A binder for the RsbT co-antagonist protein RsbRD N-terminal domain-containing protein faced a mixed chemical problem. It had to cover a long helical surface of aliphatic and aromatic side chains while accommodating the arginines and acidic residues scattered among them. All structures and outcomes described here were predicted rather than measured, and real binding may differ.

Target sequence: MDMNTVIGVVERNAGKLAERWLERLHKEAGMEDYAREPAPFLLDHVRDAYQEIGTYLDQPRHQVIAEHFRATGMRRRERGLPLAEVIRAVQLARTVLWQYVIEQGIFDSTVNLYQALNLYRQIVTFFDQAVLYAVEGYFETASGEP

Starting binder, 92 residues: MDDEIYELFQKFFEEMDKYQDKIADYANKALKKEEEKGGKDSKDSKKLAKELLKKLKKLREELEKKLDKYLEEGKKLEKKEKEKEKKEKEKK

The two are predicted to dock like this:
């Protein structure tokens, strides 16, 4: 199974991945404030990220993506969510994604290890950049209010 | 399956966990500094955000170097596996 096929499977199952993310969020220590938010509020942004993951992996610094995660950081601060929880929520999305990729059996045989590790690097790079944008947005809300 | 491949992925996951813990730690420290300096004061808040982003970008650069090292190790393991398969076919 090649990397483009794995990306396609992720995109077609974005709803399932978002639900797994929410389940993990409710089990994660230190995420209590975040976990109390309504499920529709939490799921929409995560589902969108998974549905477009191929585009985001290709251009993790695209202006549209930057605006999306900056807005997410801003809105989470407006809800009073701690920055550490906002960051951990993005990190959980990466973890859920990678575990799902592994479960699809992409690495069960003598698969091209280099390509698998490079896909993991691309996923890490995207979600790390998303954290940076979320931090920027989180503090911009504080900056923009009198 | 090759235990070496599994161990390489475990090393990736362990490095990622450590990296993510550091990000969370830096973010908590930055928020505490903002609270000490008057909370949502826009002047200090923007400066603290810029300082945090610089630290996070430096951590990312350090992580990328480690991931490059693990990718090169993975390339070597892939070549080793292909040579092993070729030798096994020659013995049959």
């Amino acid at each position: 199974m090649d990397m483009n096929t794995v990306i396609g499977v992720v995109e077609r199952n974005a709803g399932k991945l978002a639900e797994r993310w929410l389940e993990r969020l409710h089990k994660e220590a230190g995420m209590e404030d975040y976990a109390r938010e309504p499920a529709p509020f939490l799921l929409d942004h995560v589902r969108d990220a998974y549905q477009e993951i191929g585009t985001y992996l290709d251009q993790p610094r695209h202006q549209v993506i930057a605006e999306h995660f900056r807005a997410t950081g801003m809105r989470r601060r407006e809800r009073g969510l701690p920055l550490a929880e906002v960051i951990r929520a993005v990190q959980l999305a990466r973890t859920v994604l990678w575990q799902y990729v592994i479960e699809q059996g992409i690495f069960d045989s003598t698969v091209n290890l280099y390509q698998a590790l490079n896909l993991y690097r691309q996923i890490v790079t995207f979600f790390d950049q998303a954290v940076l944008y979320a931090v920027e947005g989180y503090f911009e809300t504080a900056s923009g209010e009198p | 399956m090759d235990d070496e491949i599994y161990e390489l992925f475990q090393k990736f996951f362990e490095e990622m966990d450590k990296y993510q813990d550091k990000i969370a730690d830096y973010a908590n420290k930055a928020l505490k500094k903002e609270e000490e300096k008057g909370g949502k004061d826009s002047k200090d808040s923007k400066k603290l955000a810029k300082e945090l982003l610089k630290k996070l970008k430096k951590l990312r650069e350090e992580l990328e170097k480690k991931l490059d090292k693990y990718l090169e190790e993975g390339k070597k393991l892939e070549k080793k596996e292909k040579e092993k398969e070729k030798k096994e076919k020659e013995k049959k």

The starting minibinder laid two helices along this surface. Each mutant was made from the best design so far and compared with it.

## Mutant 1: A49G

A49G was predicted to make the binder far stickier toward the target and was carried forward. In the binder's second helix, A49 had rested against target F139, which glycine only grazed. Binder K46, K50 and L67 gained contacts with target E140, T141 and R121, respectively, while binder F13 left target I102. Removing the methyl group may have let the helix settle closer.

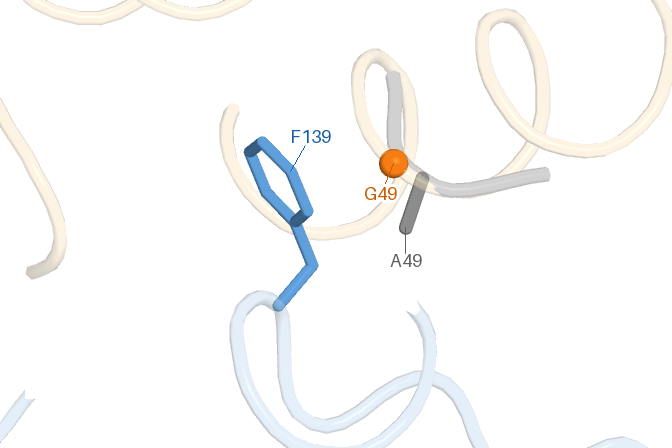
A49G beside target F139, with the old side chain in gray, the new in orange and target residues in blue. The close-ups each come from a single predicted structure, whose polar contacts are dashed; only those that persist from model to model count as bonds in the text.

## Mutant 2: R60K

With R60K, predicted affinity went up, and the swap was kept. The second-helix arginine had formed a salt bridge with target D128 and a hydrogen bond with Q129, but lay near the target's like-charged R61. Lysine gave up both bonds, still packed against target D128 and Q129, and reached L132. Better packing or less repulsion may have outweighed the lost bonds.

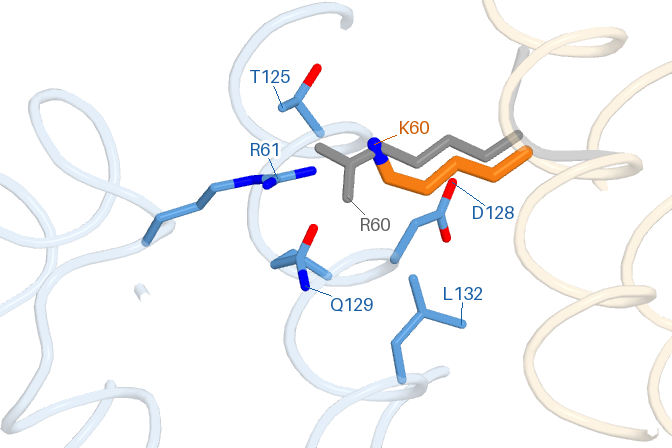
R60K with target R61, T125, D128, Q129 and L132.

## Mutant 3: G74L

G74L was an affinity-reducing swap in the modelled complex and was dropped. Glycine, late in the second helix, had skimmed target Y114 and L117. Leucine packed against target L113 and L117, but binder Y6, L8 and F9 lost contact with target F107, L117 and W98, respectively. The added bulk may have displaced the first helix.

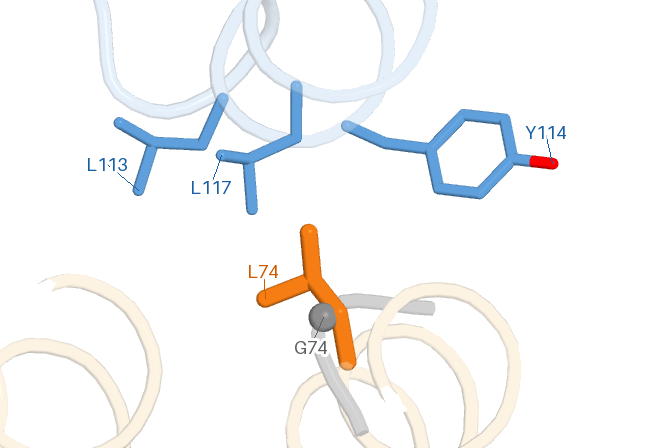
G74L with target L113, Y114 and L117.

## Mutant 4: A27S and E34A

Together, A27S and E34A left the binder far less sticky in the prediction, and neither was kept. Serine at first-helix position 27 met target L83 as alanine had, whereas shortening binder E34 removed its salt bridge to target R77. Either the lost charge pair or a hydroxyl against a nonpolar surface could have been responsible.

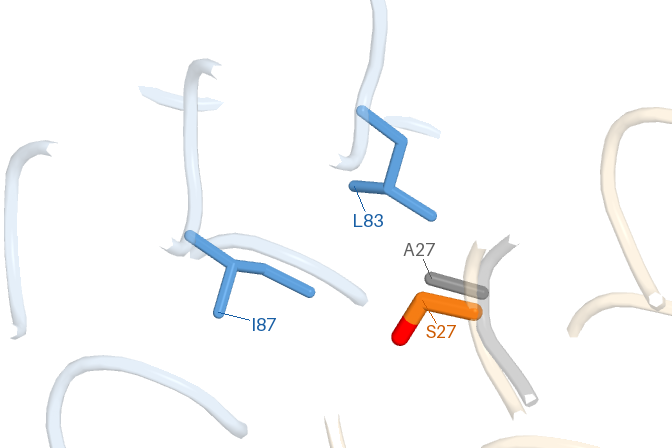
A27S with target L83 and I87.

## Mutant 5: A27I and L53K

For A27I with L53K, computed affinity fell sharply, and the pair was discarded. Binder A27 had contacted target L83, and binder L53 had lain against target L132, V135 and E136. The mutant could not be placed reliably on the target, so its contacts were unknown. Crowding at position 27 and burial of charge at 53 were both plausible causes.

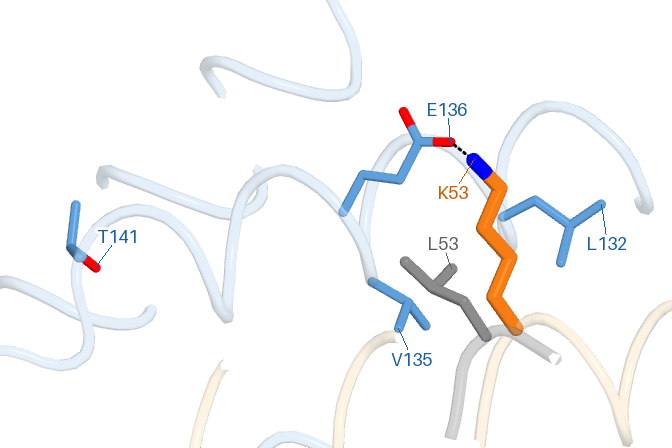
L53K with target L132, V135, E136 and T141.

## Mutant 6: L71F

L71F was predicted to be affinity-reducing and was not retained. The second-helix leucine had touched target Y114, L117 and N118, and phenylalanine added R121. However, binder F12 lost that same arginine, binder Y6 left target F107, and binder Q20 lost its hydrogen bond to target R94. The ring seemed to fit at the expense of other contacts.

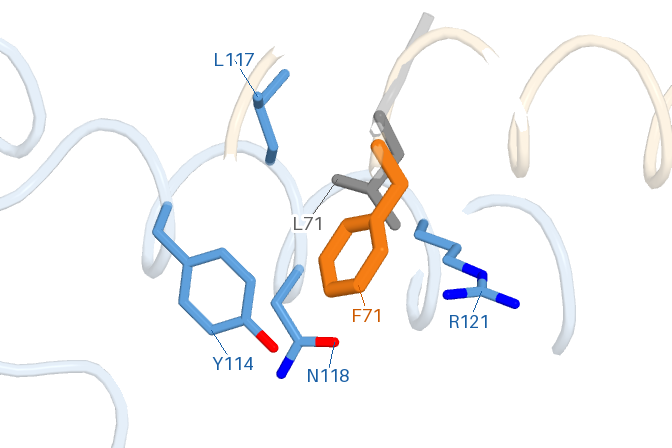
L71F with target Y114, L117, N118 and R121.

## Mutant 7: M16Y and S45I

M16Y and S45I made the modelled binder much less sticky and were set aside. In the first helix, M16 had contacted target V124; tyrosine kept this contact and hydrogen-bonded to target R94 and D128. In the second, S45 had brushed target R77 and F139, whereas isoleucine packed against F139 and A142. Binder K40 and K50 lost target R77 and T141, respectively, suggesting that one or both larger side chains disturbed the overall fit.

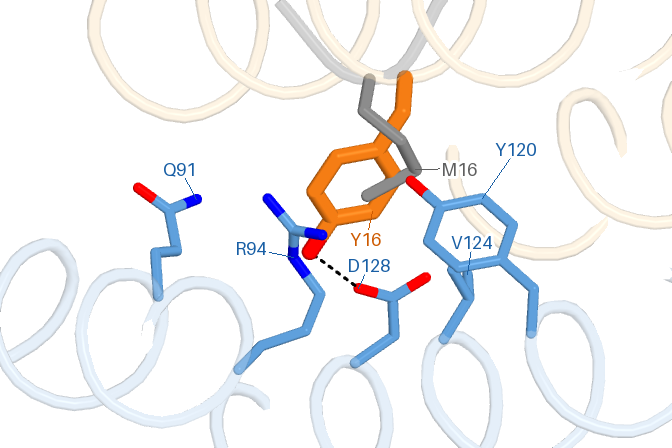
M16Y with target Q91, R94, Y120, V124 and D128.

## Mutant 8: E34W

E34W sent predicted affinity steeply down and was rejected. Tryptophan, late in the first helix, lay against target R77 and Y138 but could not replace the glutamate's salt bridge to R77. Binder K40 also lost that arginine, and binder L52 lost target F139. Taken with mutant 4, this suggested that position 34 needed negative charge more than contact area.

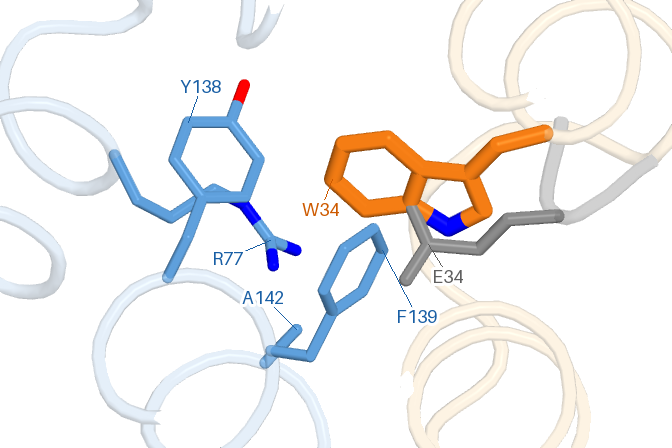
E34W with target R77, Y138, F139 and A142.

## Mutant 9: L53M

L53M was computed to be an affinity-reducing change, so leucine stayed. Both side chains contacted target L132, V135 and E136, although the mutant lost the contact between binder K50 and target T141. Branched leucine may have filled this largely nonpolar patch better than flexible methionine.

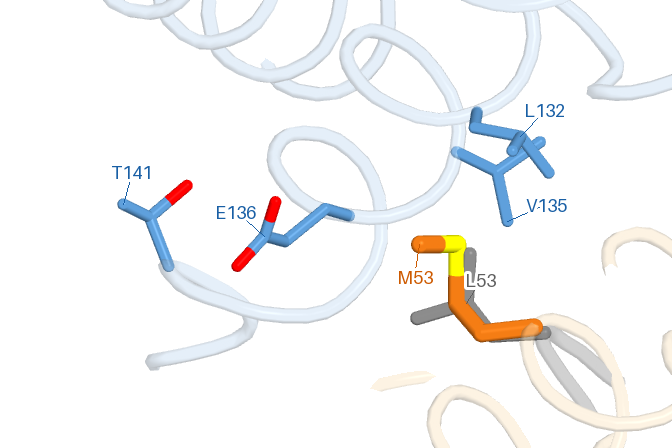
L53M with target L132, V135, E136 and T141.

## Mutant 10: F13M

F13M left the binder about as sticky as before in the prediction and was not adopted. Methionine reached from the first helix to target W98 and Y120, just as phenylalanine had. This aromatic patch apparently did not require an aromatic partner.

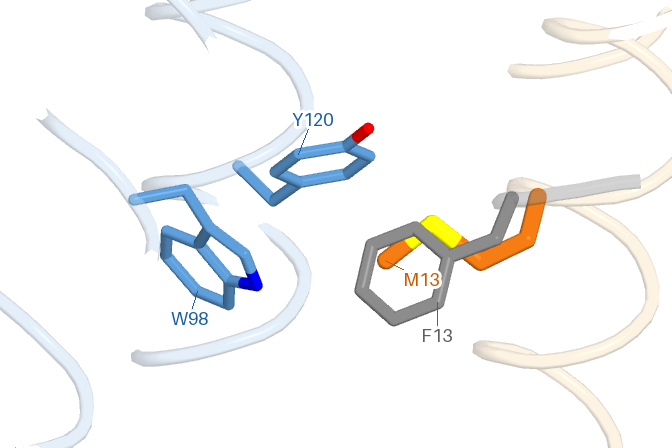
F13M with target W98 and Y120.

## Mutant 11: F12Y and L67A

With F12Y and L67A, expected affinity went down, and both were dropped. Binder F12 had packed against target L117, Y120 and R121; tyrosine kept L117 and Y120 and hydrogen-bonded to the R121 backbone. Shortening binder L67 preserved contact with target R121 but not V124, and binder F9 shifted from target W98 and A116 to L113. Lost packing may have outweighed the new bond, though neither swap was tested alone.

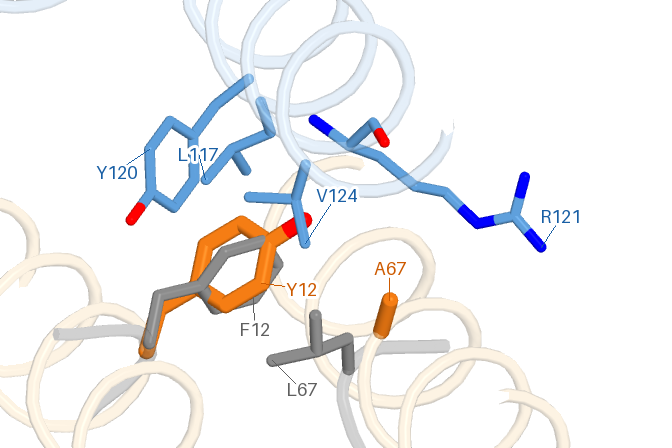
F12Y and L67A with target L117, Y120, R121 and V124.

## Mutant 12: F9Y and N28S

The combination of F9Y and N28S was affinity-reducing in the model and was not kept. In the first helix, F9 had nestled among target W98, F107, A116 and L117. Tyrosine lost W98 and A116 and picked up target L113, perhaps because its hydroxyl suited the nonpolar pocket poorly. Serine at binder position 28 lost a marginal contact with target A84 and may also have contributed.

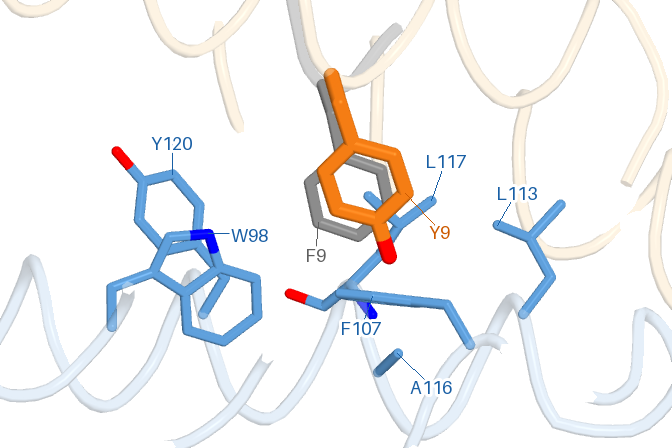
F9Y with target W98, F107, L113, A116, L117 and Y120.

## Mutant 13: L67I

L67I was predicted to render the binder less sticky, and leucine was retained. Isoleucine met the same target residues, R121 and V124, but binder F12 and E64 both lost R121, and binder Y6 lost target F107. Branching closer to the backbone may have unsettled the packing around the arginine.

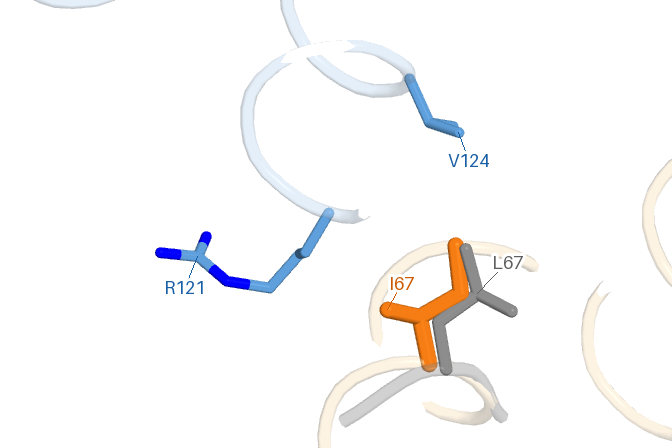
L67I with target R121 and V124.

## Mutant 14: S45N and K75L

For S45N with K75L, modelled affinity dropped markedly, and neither second-helix swap was kept. Asparagine, like serine, scarcely reached target R77 and F139, and leucine, like lysine, rested on target Y114. Elsewhere, binder K60 came near the like-charged target R61, and binder Q20 lost its hydrogen bond to target R94. The local contacts did not explain so large a loss.

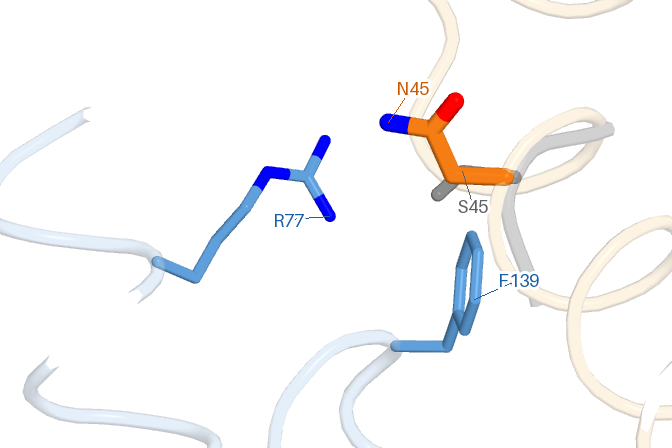
S45N with target R77 and F139.

## Mutant 15: F13Y and E78S

F13Y with E78S was predicted to be affinity-enhancing, and both swaps entered the best design so far. Tyrosine preserved the phenylalanine's packing against target W98 and Y120 and added a hydrogen bond to W98. In the second helix, E78 had lain against target Y114, which serine only brushed. A bond gained without loss of ring packing offered a plausible explanation, but the two swaps were not separated.

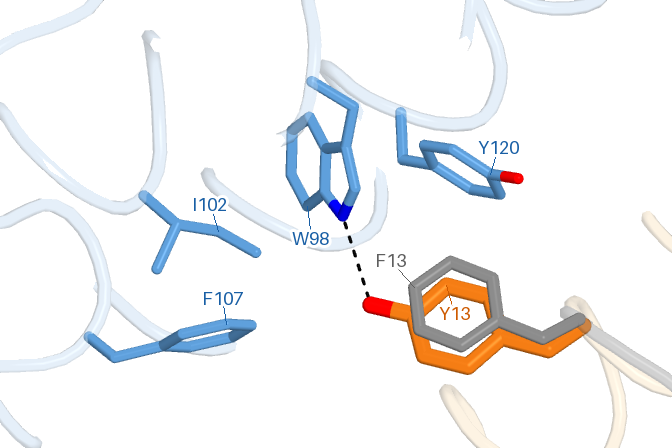
F13Y with target W98, I102, F107 and Y120.

## Mutant 16: F12M and K40Y

F12M and K40Y made the modelled binder neither noticeably more nor less sticky and were not carried forward. Methionine kept the phenylalanine's contacts with target L117 and Y120 but not R121. In the binder's loop, K40 had leaned on target R77, whereas tyrosine only grazed target S143 and G144. Both positions seemed tolerant, unless opposing effects cancelled.

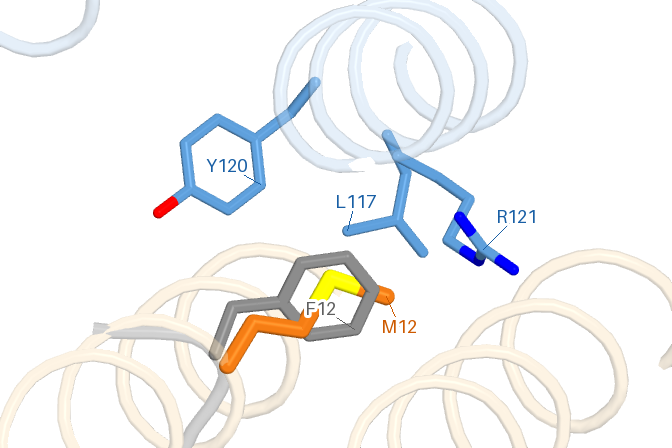
F12M with target L117, Y120 and R121.

## Mutant 17: M16Q

With M16Q, predicted affinity stayed essentially flat, and methionine remained. Glutamine retained the contact with target V124, reached R94 and hydrogen-bonded to D128. Meanwhile, binder Q20 lost its bond to target R94, and binder K46 left target E140 and T141. These losses, or the cost of stripping water from an amide, may have offset the gains.

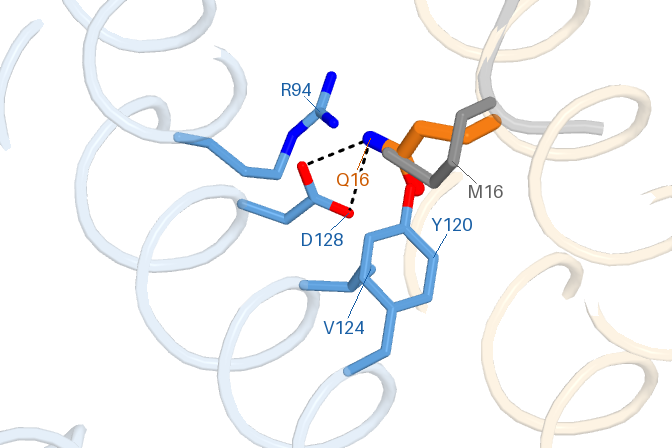
M16Q with target R94, Y120, V124 and D128.

## Mutant 18: F9L and L31I

F9L with L31I was roughly affinity-neutral in the computed complex and was not adopted. Leucine at binder position 9 held target F107 and L117 but no longer reached W98 or A116. Isoleucine at first-helix position 31 preserved contacts with target L83 and F139. Because F9Y had also lost W98 and A116, that loss alone seemed insufficient to explain mutant 12.

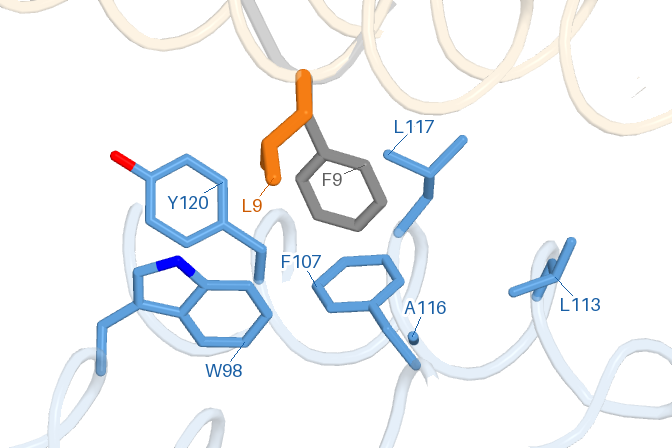
F9L with target W98, F107, L113, A116, L117 and Y120.

## Final design

The best design overall was mutant 15, which carried F13Y, A49G, R60K and E78S. It was predicted to bind far better than the starting design, and its interface was modelled with confidence.

Final sequence: MDDEIYELFQKFYEEMDKYQDKIADYANKALKKEEEKGGKDSKDSKKLGKELLKKLKKLKEELEKKLDKYLEEGKKLSKKEKEKEKKEKEKK

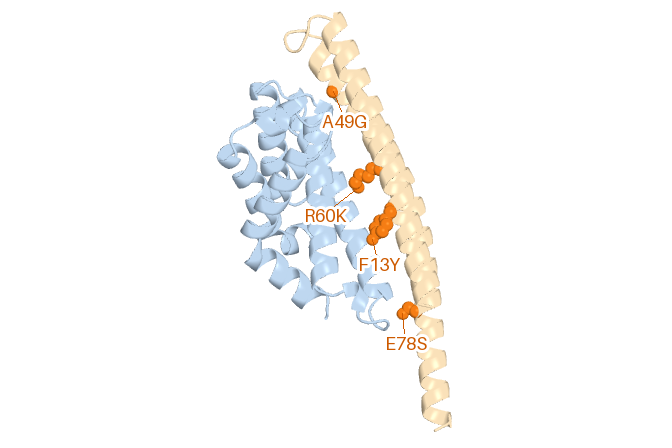
The whole final complex, with the target in pale blue, the binder in pale orange and side chains that differ from the start as orange spheres.

## What the predictions favored

The predictions favored nonpolar side chains at binder positions 9 and 12, against the target surface around F107, L117 and Y120; leucine and methionine, respectively, were tolerated in paired swaps. Tyrosine at 13, hydrogen-bonded to target W98, was favored alongside serine at 78. On the second helix, leucine was preferred over the alternatives tried at 53, facing target L132 and V135, at 67, facing target R121, and at 71, facing target Y114 and L117.

Glycine was favored at binder positions 49 and 74, and glutamate at 34, opposite target R77. Lysine was preferred to arginine at 60, beside target D128 and Q129, although it too lay near target R61 in the final model. The predictions argued against removing the charge at 34, enlarging either glycine, reshaping those leucines, or adding hydrogen bonds and bulk at the cost of packing elsewhere.